Student: What is the target, and where does the binder sit on it?

Tutor: It is a WecB/TagA/CpsF family glycosyltransferase. The binder, a nanobody, is modelled against a helix and a neighbouring strand, with a second helix at the edge of the site. All structures and binding effects here are computed predictions, not laboratory measurements.

Student: Here are the sequences, numbered sequentially along each chain rather than by an antibody scheme.

Target: MNSTPNRRRIEFLGCPLDLLSPQDIIEQAKLALVGGKRLRLEGLNVAKLVDARAAPCLMQALHQAEHIHIDGAGISLGLKVLGVEAPPRCAGIDLMGLLCEMAAATGASVYLLGARQEVVELTAERLLTRYPGLRIAGLRNGYFSSSEEADVIREVRDSQADMLFIGMSSPRKELLLQTHWSDLGVKVGMGVGGSFDVLSGQLPRAPRWVQRIAMEWLFRLLLEPRRLLWRYVYSNSIYLLLLAATRMGLTRRSKVRVQS

Starting nanobody: EVQLVESGGRLVRTGGSLRLSCAASGFTVNKYLMGWFRQAPGKEREVVAAILPSSDAATHASFVKGRFTISRDNAKNTVYLQMNSLKPEDTAVYYCAAQKNSGSMSERSYDYWGQGTQVTVSS

A model of the two together, with the target as the first chain:
């Protein structure tokens, strides 16, 4: 008797979002490793939600991904404002850690694609130290031209990695994964944004008490270059307006819709 | 001139141990991703282990985990492969390789190769 994976995909402010616990996601990843459905994992945060609503290619990449997890605290807040019960938020870096722990236990190999060369090398070092027995099938910096992209994808395929982590900015990571999904050969692919910078030790992680009160986004804002401040203000302003409009019933797309 | 010279390959009995050495010249092993590969007769060359630049962190192929250990001695500019609990299926030519810009662990990502050293494990 085979059980169908439990999925609860909703439409949240026009974007797909999956209401699965991190543990359920890990179990689906284990199934993918033994011949189950291959998984593209993406996280949803406020900036990505706003960007996707204005960028059809990014929105399509999100719809085609098998799992969209709750990555940003702002998404959790918005779900609460709209009365949607949801599993605990799992930031992409934490989900990546759980996947690496599972990979070490099962013998699955990982490929790290993205960031500067020294950052991805330090990330690999930290992962190998933290997860004894983890197998790294390869690593590659994220600084390559469109003409080199095919060669990079071939390197990932030739590595025979089971899992791929893409440490690049949005939308590049989502589009790269969508465009090359059939050629990558991996069972699990996940865009992790700036997680390599944190894992490598180049950026500190918010203290646990900050994480507990859902203020990690503010902590990161205070540490990052000021050029990102305007983008953050813009994205949050749009998000709050969408949330307010939906709360007041001003848009037909305010409904949460379960997809099976 | 970049050169990698493997040594230490020989005939050993099943269950025995062997240490391979790879002496490098023309570059510093500490700054390169160094790896060991093997090619059994009639088989494709496959990665055995790799060690990261400027680090003792290493990754090993699933088939050798726990039996083989890659290491580096920066003072001698040499990379080692300690092989324990050898099995007949470990019989192969073992190659040392280096890549300057770390990438895939597949053989096509490595820029420099040694000539290889034969390891034979008898029943």
């Amino acid at each position: 008797m085979n059980s169908t994976p439990n999925r609860r995909r909703i439409e949240f402010l026009g974007c797909p979002l999956d209401l699965l616990s991190p543990q359920d996601i890990i179990e689906q990843a284990k199934l993918a490793l033994v011949g189950g459905k291959r998984l593209r994992l993406e996280g949803l945060n406020v900036a990505k939600l706003v960007d996707a609503r204005a960028a059809p290619c990014l929105m399509q990449a999100l719809h085609q991904a098998e799992h969209i997890h709750i990555d940003g605290a702002g998404i959790s807040l918005g779900l609460k404002v709209l009365g949607v019960e949801a599993p605990p938020r799992c930031a992409g870096i934490d989900l990546m850690g759980l996947l690496c722990e599972m990979a070490a236990a099962t013998g699955a190999s990982v490929y790290l694609l993205g960031a500067r060369q020294e950052v991805v090398e330090l990330t690999a070092e930290r992962l190998l130290t933290r997860y004894p027995g983890l197998r790294i099938a390869g690593l590659r910096n994220g600084y390559f031209s469109s003409s080199e992209e095919a060669d990079v994808i071939r390197e990932v395929r030739d590595s025979q990695a089971d899992m791929l982590f893409i440490g690049m900015s949005s939308p590049r990571k989502e589009l790269l994964l969508q465009t090359h999904w059939s050629d990558l050969g991996v069972k699990v692919g996940m865009g992790v944004g700036g997680s390599f910078d944190v894992l490598s030790g180049q950026l500190p992680r918010a203290p646990r008490w900050v994480q507990r009160i859902a203020m990690e986004w503010l902590f990161r804002l205070l540490l990052e270059p000021r050029r990102l401040l305007w983008r953050y203000v813009y994205s949050n302003s749009i998000y709050l307006l969408l949330l307010a409009a939906t709360r007041m019933g001003l848009t037909r797309r305010s409904k949460v819709r379960v997809q099976s | 001139e970049v050169q990698l010279v493997e040594s230490g390959g020989r005939l050993v009995r099943t269950g025995g141990s062997l240490r391979l050495s790879c002496a490098a010249s023309g570059f510093t092993v500490n700054k390169y991703l160094m790896g060991w590969f093997r090619q059994a007769p009639g088989k494709e060359r496959e990665v055995v282990a790799a060690i990261l630049p400027s680090s003792d962190a290493a990754t090993h192929a699933s088939f050798v985990k726990g039996r083989f250990t890659i290491s580096r001695d920066n003072a001698k500019n040499t990379v080692y492969l300690q092989m324990n609990s050898l099995k007949p299926e470990d019989t192969a030519v073992y190659y040392c390789a280096a890549q300057k810009n770390s990438g895939s662990m597949s053989e096509r990502s490595y820029d420099y190769w040694g000539q290889g050293t034969q390891v034979t494990v008898s029943s």

The first trial changes the binder's glycine 103 to aspartate. This CDR3 glycine makes a backbone hydrogen bond with target Leu139. What happens?

Tutor: The variant is predicted to bind far worse and cannot be placed reliably. A side chain may crowd the close approach to the target's strand. The start remains the working design.

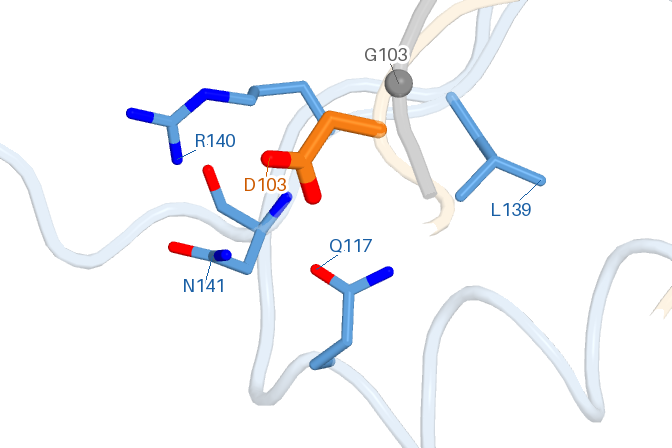
Glycine 103 to aspartate, overlaid on the earlier pose, with the old residue gray, the new one orange, and target Gln117, Leu139, Arg140 and Asn141 blue. Dashes in these pictures mark polar contacts in a single prediction; some don't hold up in repeat predictions, and the text doesn't count them.

Student: What about glycine 103 to glutamine, an uncharged residue at that same backbone contact?

Tutor: It scores far below the working design, with no dependable binding position. Negative charge alone therefore seems not to be the problem.

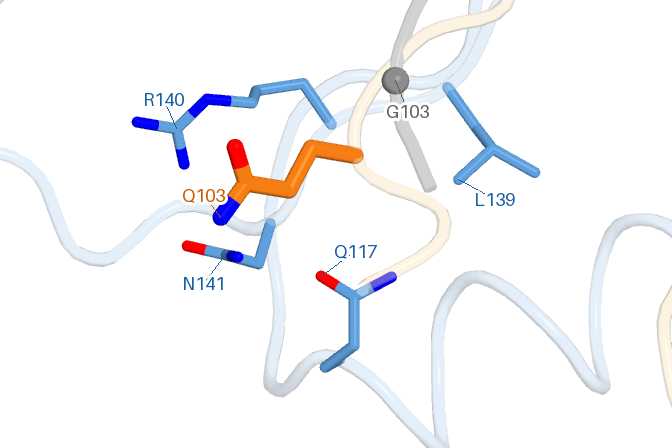
Glycine 103 to glutamine, beside target Gln117, Leu139, Arg140 and Asn141.

Student: Next is serine 102 to asparagine. The serine hydrogen-bonds to target Glu121 and, through its backbone, to Gln117, while resting against Glu121 and Leu139.

Tutor: Predicted binding is greatly reduced, and the new contacts are uncertain. The larger polar amide may fit poorly between helix and strand.

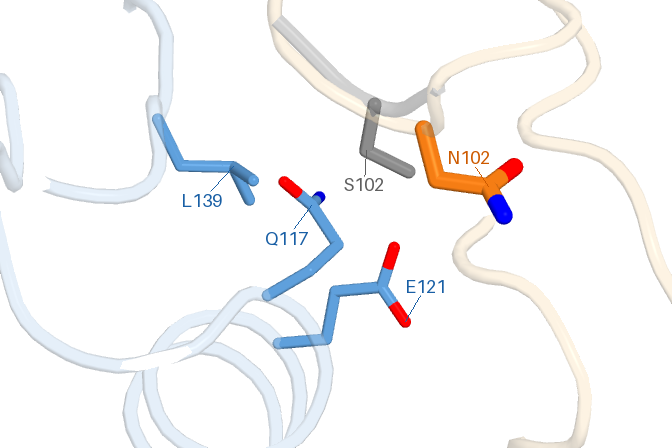
Serine 102 to asparagine, overlaid on the earlier pose near target Gln117, Glu121 and Leu139.

Student: In CDR2, Pro53 only grazes target Glu121. How does proline 53 to glutamate fare?

Tutor: It is predicted to be very harmful, leaving no trustworthy arrangement. Repulsion from Glu121 could contribute, as could losing the ring that restrains the loop.

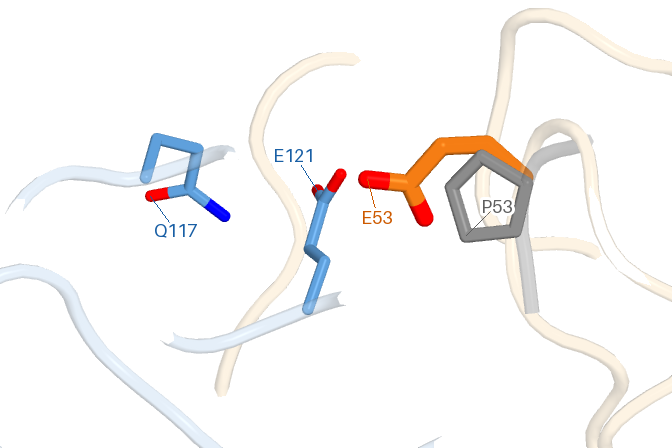
Proline 53 to glutamate, overlaid on the earlier pose near target Gln117 and Glu121.

Student: And proline 53 to glycine, at that same light contact?

Tutor: This too is predicted to bind far worse, with its placement unresolved. Glycine has no charge, so the likelier shared cause is that proline holds CDR2 in shape.

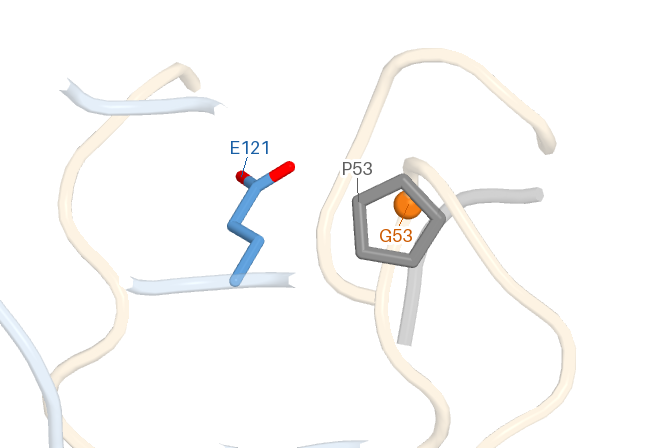
Proline 53 to glycine, beside target Glu121.

Student: Back against target Glu121 and Leu139, what does serine 102 to tyrosine do?

Tutor: It scores far below the working design, and no reliable interface emerges. Tyrosine keeps a hydroxyl, but its ring is probably too bulky for this space.

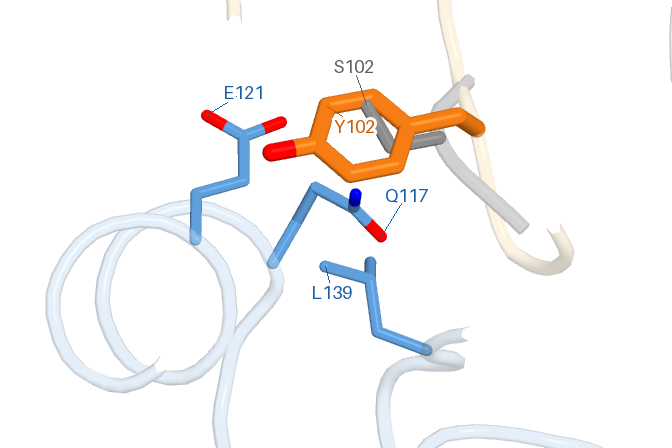
Serine 102 to tyrosine, with target Gln117, Glu121 and Leu139.

Student: How about glycine 103 to methionine, a flexible nonpolar residue where the backbone meets target Leu139?

Tutor: Predicted binding is sharply reduced, and the contacts cannot be trusted. Charged, polar and nonpolar replacements fare alike, suggesting that having a side chain at all is the difficulty.

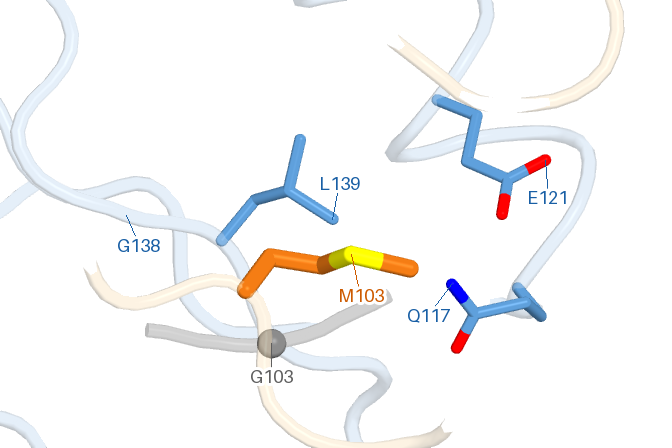
Glycine 103 to methionine, with target Gln117, Glu121, Gly138 and Leu139.

Student: The next trial combines leucine 52 to phenylalanine, glutamine 99 to isoleucine and methionine 105 to isoleucine. Leu52 lies against target Ala124, Glu125 and Leu128, and Gln99 has no lasting contact. Met105 covers target Ile136, Ala137 and Gly138, with a backbone hydrogen bond to Ala137.

Tutor: Together they are predicted to be very harmful, and the binder finds no convincing position. Phenylalanine might crowd the helix, or the branched isoleucine at 105 might disturb the backbone pairing, but no single change can be blamed.

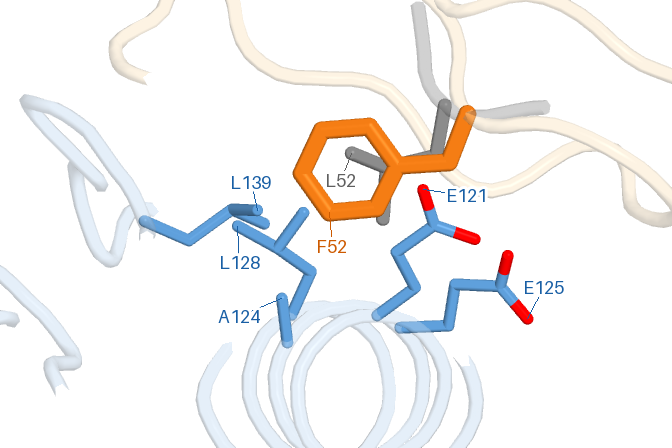
Leucine 52 to phenylalanine, with target Glu121, Ala124, Glu125, Leu128 and Leu139.

Student: What about serine 102 to valine, replacing the residue that hydrogen-bonds to target Glu121?

Tutor: It is predicted to bind better and becomes the working design. Val102 loses that bond but keeps the backbone bond to Gln117 and still nestles against Glu121 and Leu139. A compact nonpolar group probably suits the leucine and the glutamate's carbon stem enough to outweigh the loss.

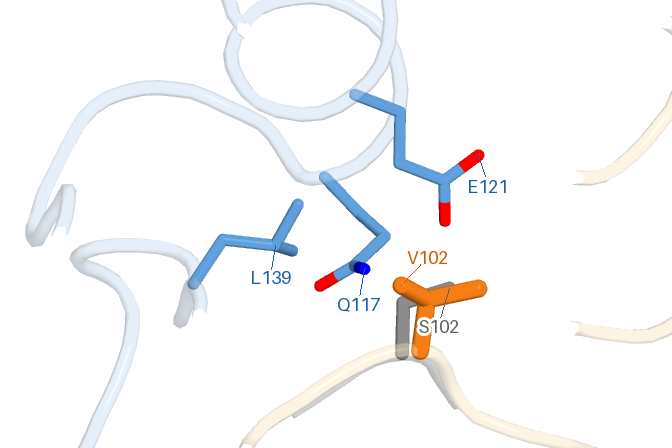
Serine 102 to valine, with target Gln117, Glu121 and Leu139.

Student: With Val102 in place, the next change is alanine 58 to isoleucine. The alanine just brushes target Leu128.

Tutor: Predicted binding is much reduced, with no clear docking arrangement. So faint a contact does not explain the loss, though extra bulk could distort CDR2.

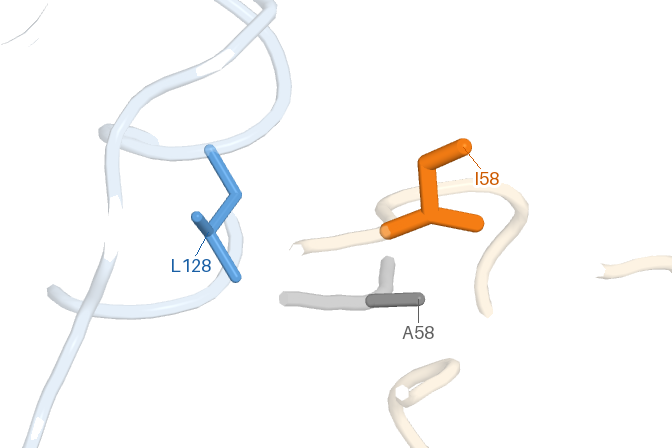
Alanine 58 to isoleucine, beside target Leu128.

Student: Binder Ser104 lightly meets target Ala137, Gly138, Leu139, Glu155 and Ser159. What comes of serine 104 to tyrosine?

Tutor: The variant scores far below the working design and has no well-defined position. The serine's many near neighbours suggest an enclosed spot with too little room for a ring.

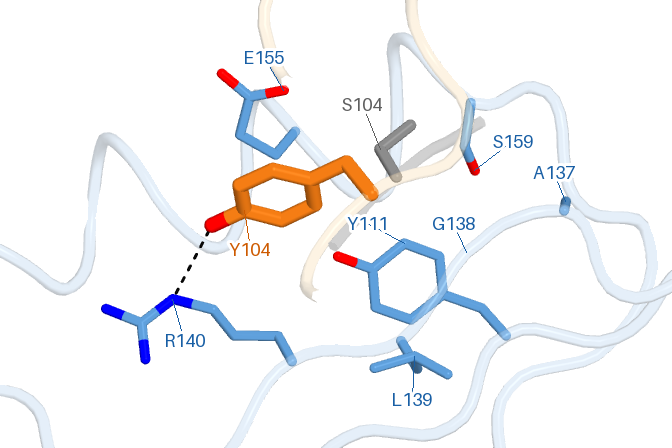
Serine 104 to tyrosine, among target Tyr111, Ala137, Gly138, Leu139, Arg140, Glu155 and Ser159.

Student: And alanine 57 to valine? That alanine sits against target Glu125 and Leu128.

Tutor: Even this small addition is predicted to be very harmful, leaving the interface uncertain. Alanine's methyl group may already fill the gap, so that branching pushes the loop off the helix.

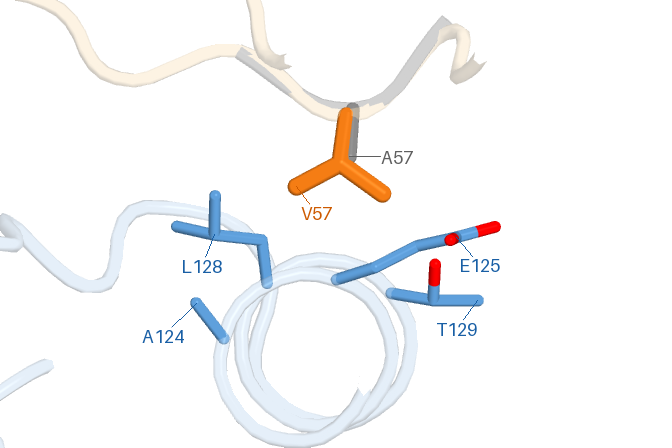
Alanine 57 to valine, overlaid on the earlier pose near target Ala124, Glu125, Leu128 and Thr129.

Student: Binder Thr59 leans on target Leu128 and hydrogen-bonds to the backbone of Ile136. How does threonine 59 to aspartate do?

Tutor: It is predicted to bind far worse, without a credible placement. Aspartate lacks both threonine's methyl group and its hydrogen-donating hydroxyl, and burying a charge beside leucine is probably costly.

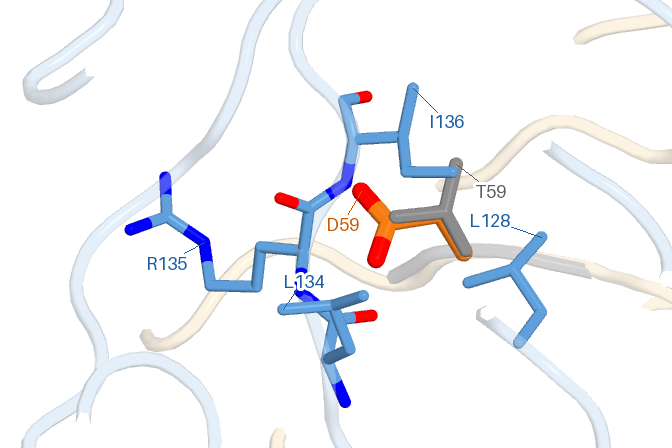
Threonine 59 to aspartate, overlaid on the earlier pose near target Leu128, Leu134, Arg135 and Ile136.

Student: Now valine 102 to proline, serine 106 to asparagine and tyrosine 110 to phenylalanine come together. Val102 contacts target Gln117, Glu121 and Leu139, Ser106 skims Asp158, and Tyr110 has no consistent partner on the target.

Tutor: Predicted binding is greatly improved, and all three enter the working design. Pro102 keeps the backbone bond to Gln117 and the contact with Glu121, though not the packing against Leu139. Asn106 grazes Asp158 and Ser159, Phe110 still lacks a regular contact, and binder Ser104 gains a hydrogen bond to target Tyr111. Proline may stiffen CDR3 in a suitable shape, but the credit belongs to the set.

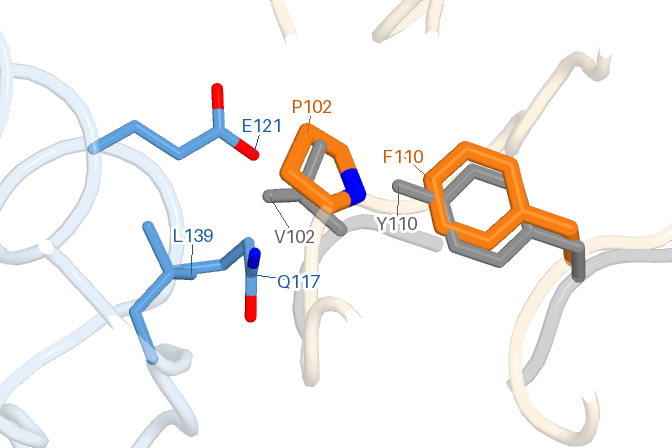
Valine 102 to proline and tyrosine 110 to phenylalanine, with target Gln117, Glu121 and Leu139.

Student: What about asparagine 101 to arginine? The asparagine makes no persistent contact with the target.

Tutor: This change is predicted to be helpful and joins the working design. Arg101 lies against target Gln117, and binder Pro102 now presses on Leu139. Arginine's reach seems a likelier cause than its charge, since it shows no salt bridge.

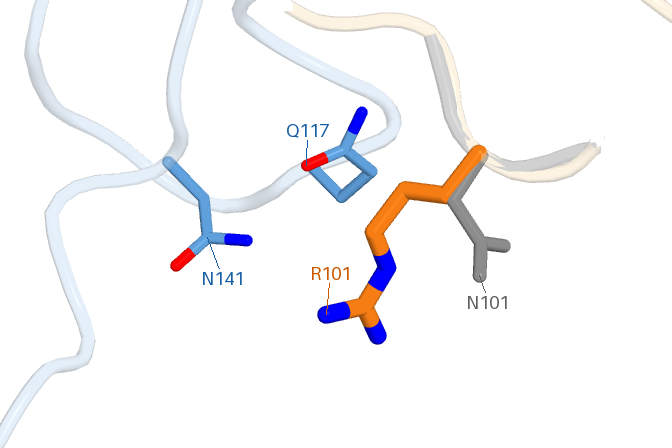
Asparagine 101 to arginine, with target Gln117 and Asn141.

Student: And glycine 103 to arginine, at the backbone pairing with target Leu139?

Tutor: It scores far below the working design and is not kept. Arg103 preserves the pairing, touches target Arg140 and forms a salt bridge with Glu155, while binder Asn106 gains a hydrogen bond to the backbone of Asp158. However, binder Ser104 loses its bond to Tyr111. These contacts hardly explain so large a drop. As with the other replacements here, the loop may need glycine's small size or backbone freedom.

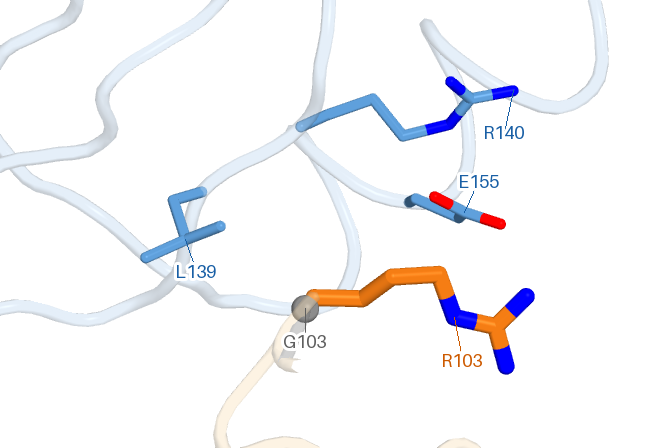
Glycine 103 to arginine, with target Leu139, Arg140 and Glu155.

Student: Which design comes out best overall?

Tutor: The one carrying Arg101, Pro102, Asn106 and Phe110. It is predicted to bind far better than the start, and its interface is modelled with confidence.

Its sequence: EVQLVESGGRLVRTGGSLRLSCAASGFTVNKYLMGWFRQAPGKEREVVAAILPSSDAATHASFVKGRFTISRDNAKNTVYLQMNSLKPEDTAVYYCAAQKRPGSMNERSFDYWGQGTQVTVSS

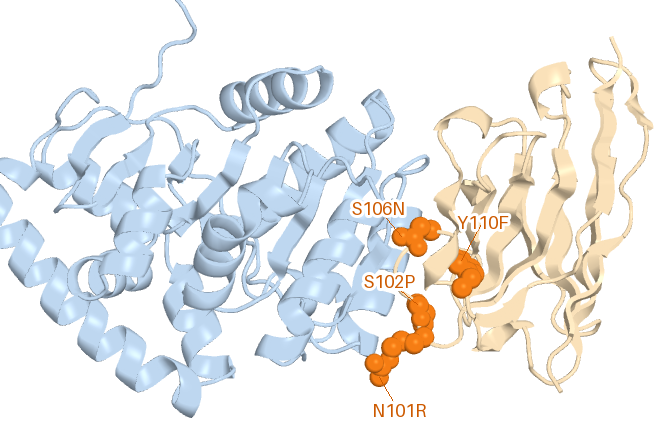
The whole final complex, with the target pale blue, the binder pale orange and the side chains that differ from the start as orange spheres.

Student: So what does this target want from a binder?

Tutor: Along the target's helix, the predictions favor a close fit: binder Leu52 and small Ala57 against Glu125 and Leu128, with the Ser55 hydroxyl bonding to Glu125. Binder Thr59 supplies both packing on Leu128 and a bond to the Ile136 backbone, while Pro53 probably supports the loop.

Along the strand, they favor backbone pairing from binder Gly103 and Met105 to target Leu139 and Ala137. Around that belong a long side chain at 101 reaching target Gln117, a compact nonpolar one at 102, and a small hydroxyl at 104 for target Tyr111. At the edge, binder Arg108 forms a salt bridge with target Asp158 and binder Ser109 hydrogen-bonds to Glu155, though no trial tests either.

The predictions argue against replacing Gly103 or Pro53, enlarging Ala57 or Ala58, and putting aspartate at 59, asparagine at 102, or tyrosine at 102 or 104. Fit and loop shape appear to matter more here than added contacts.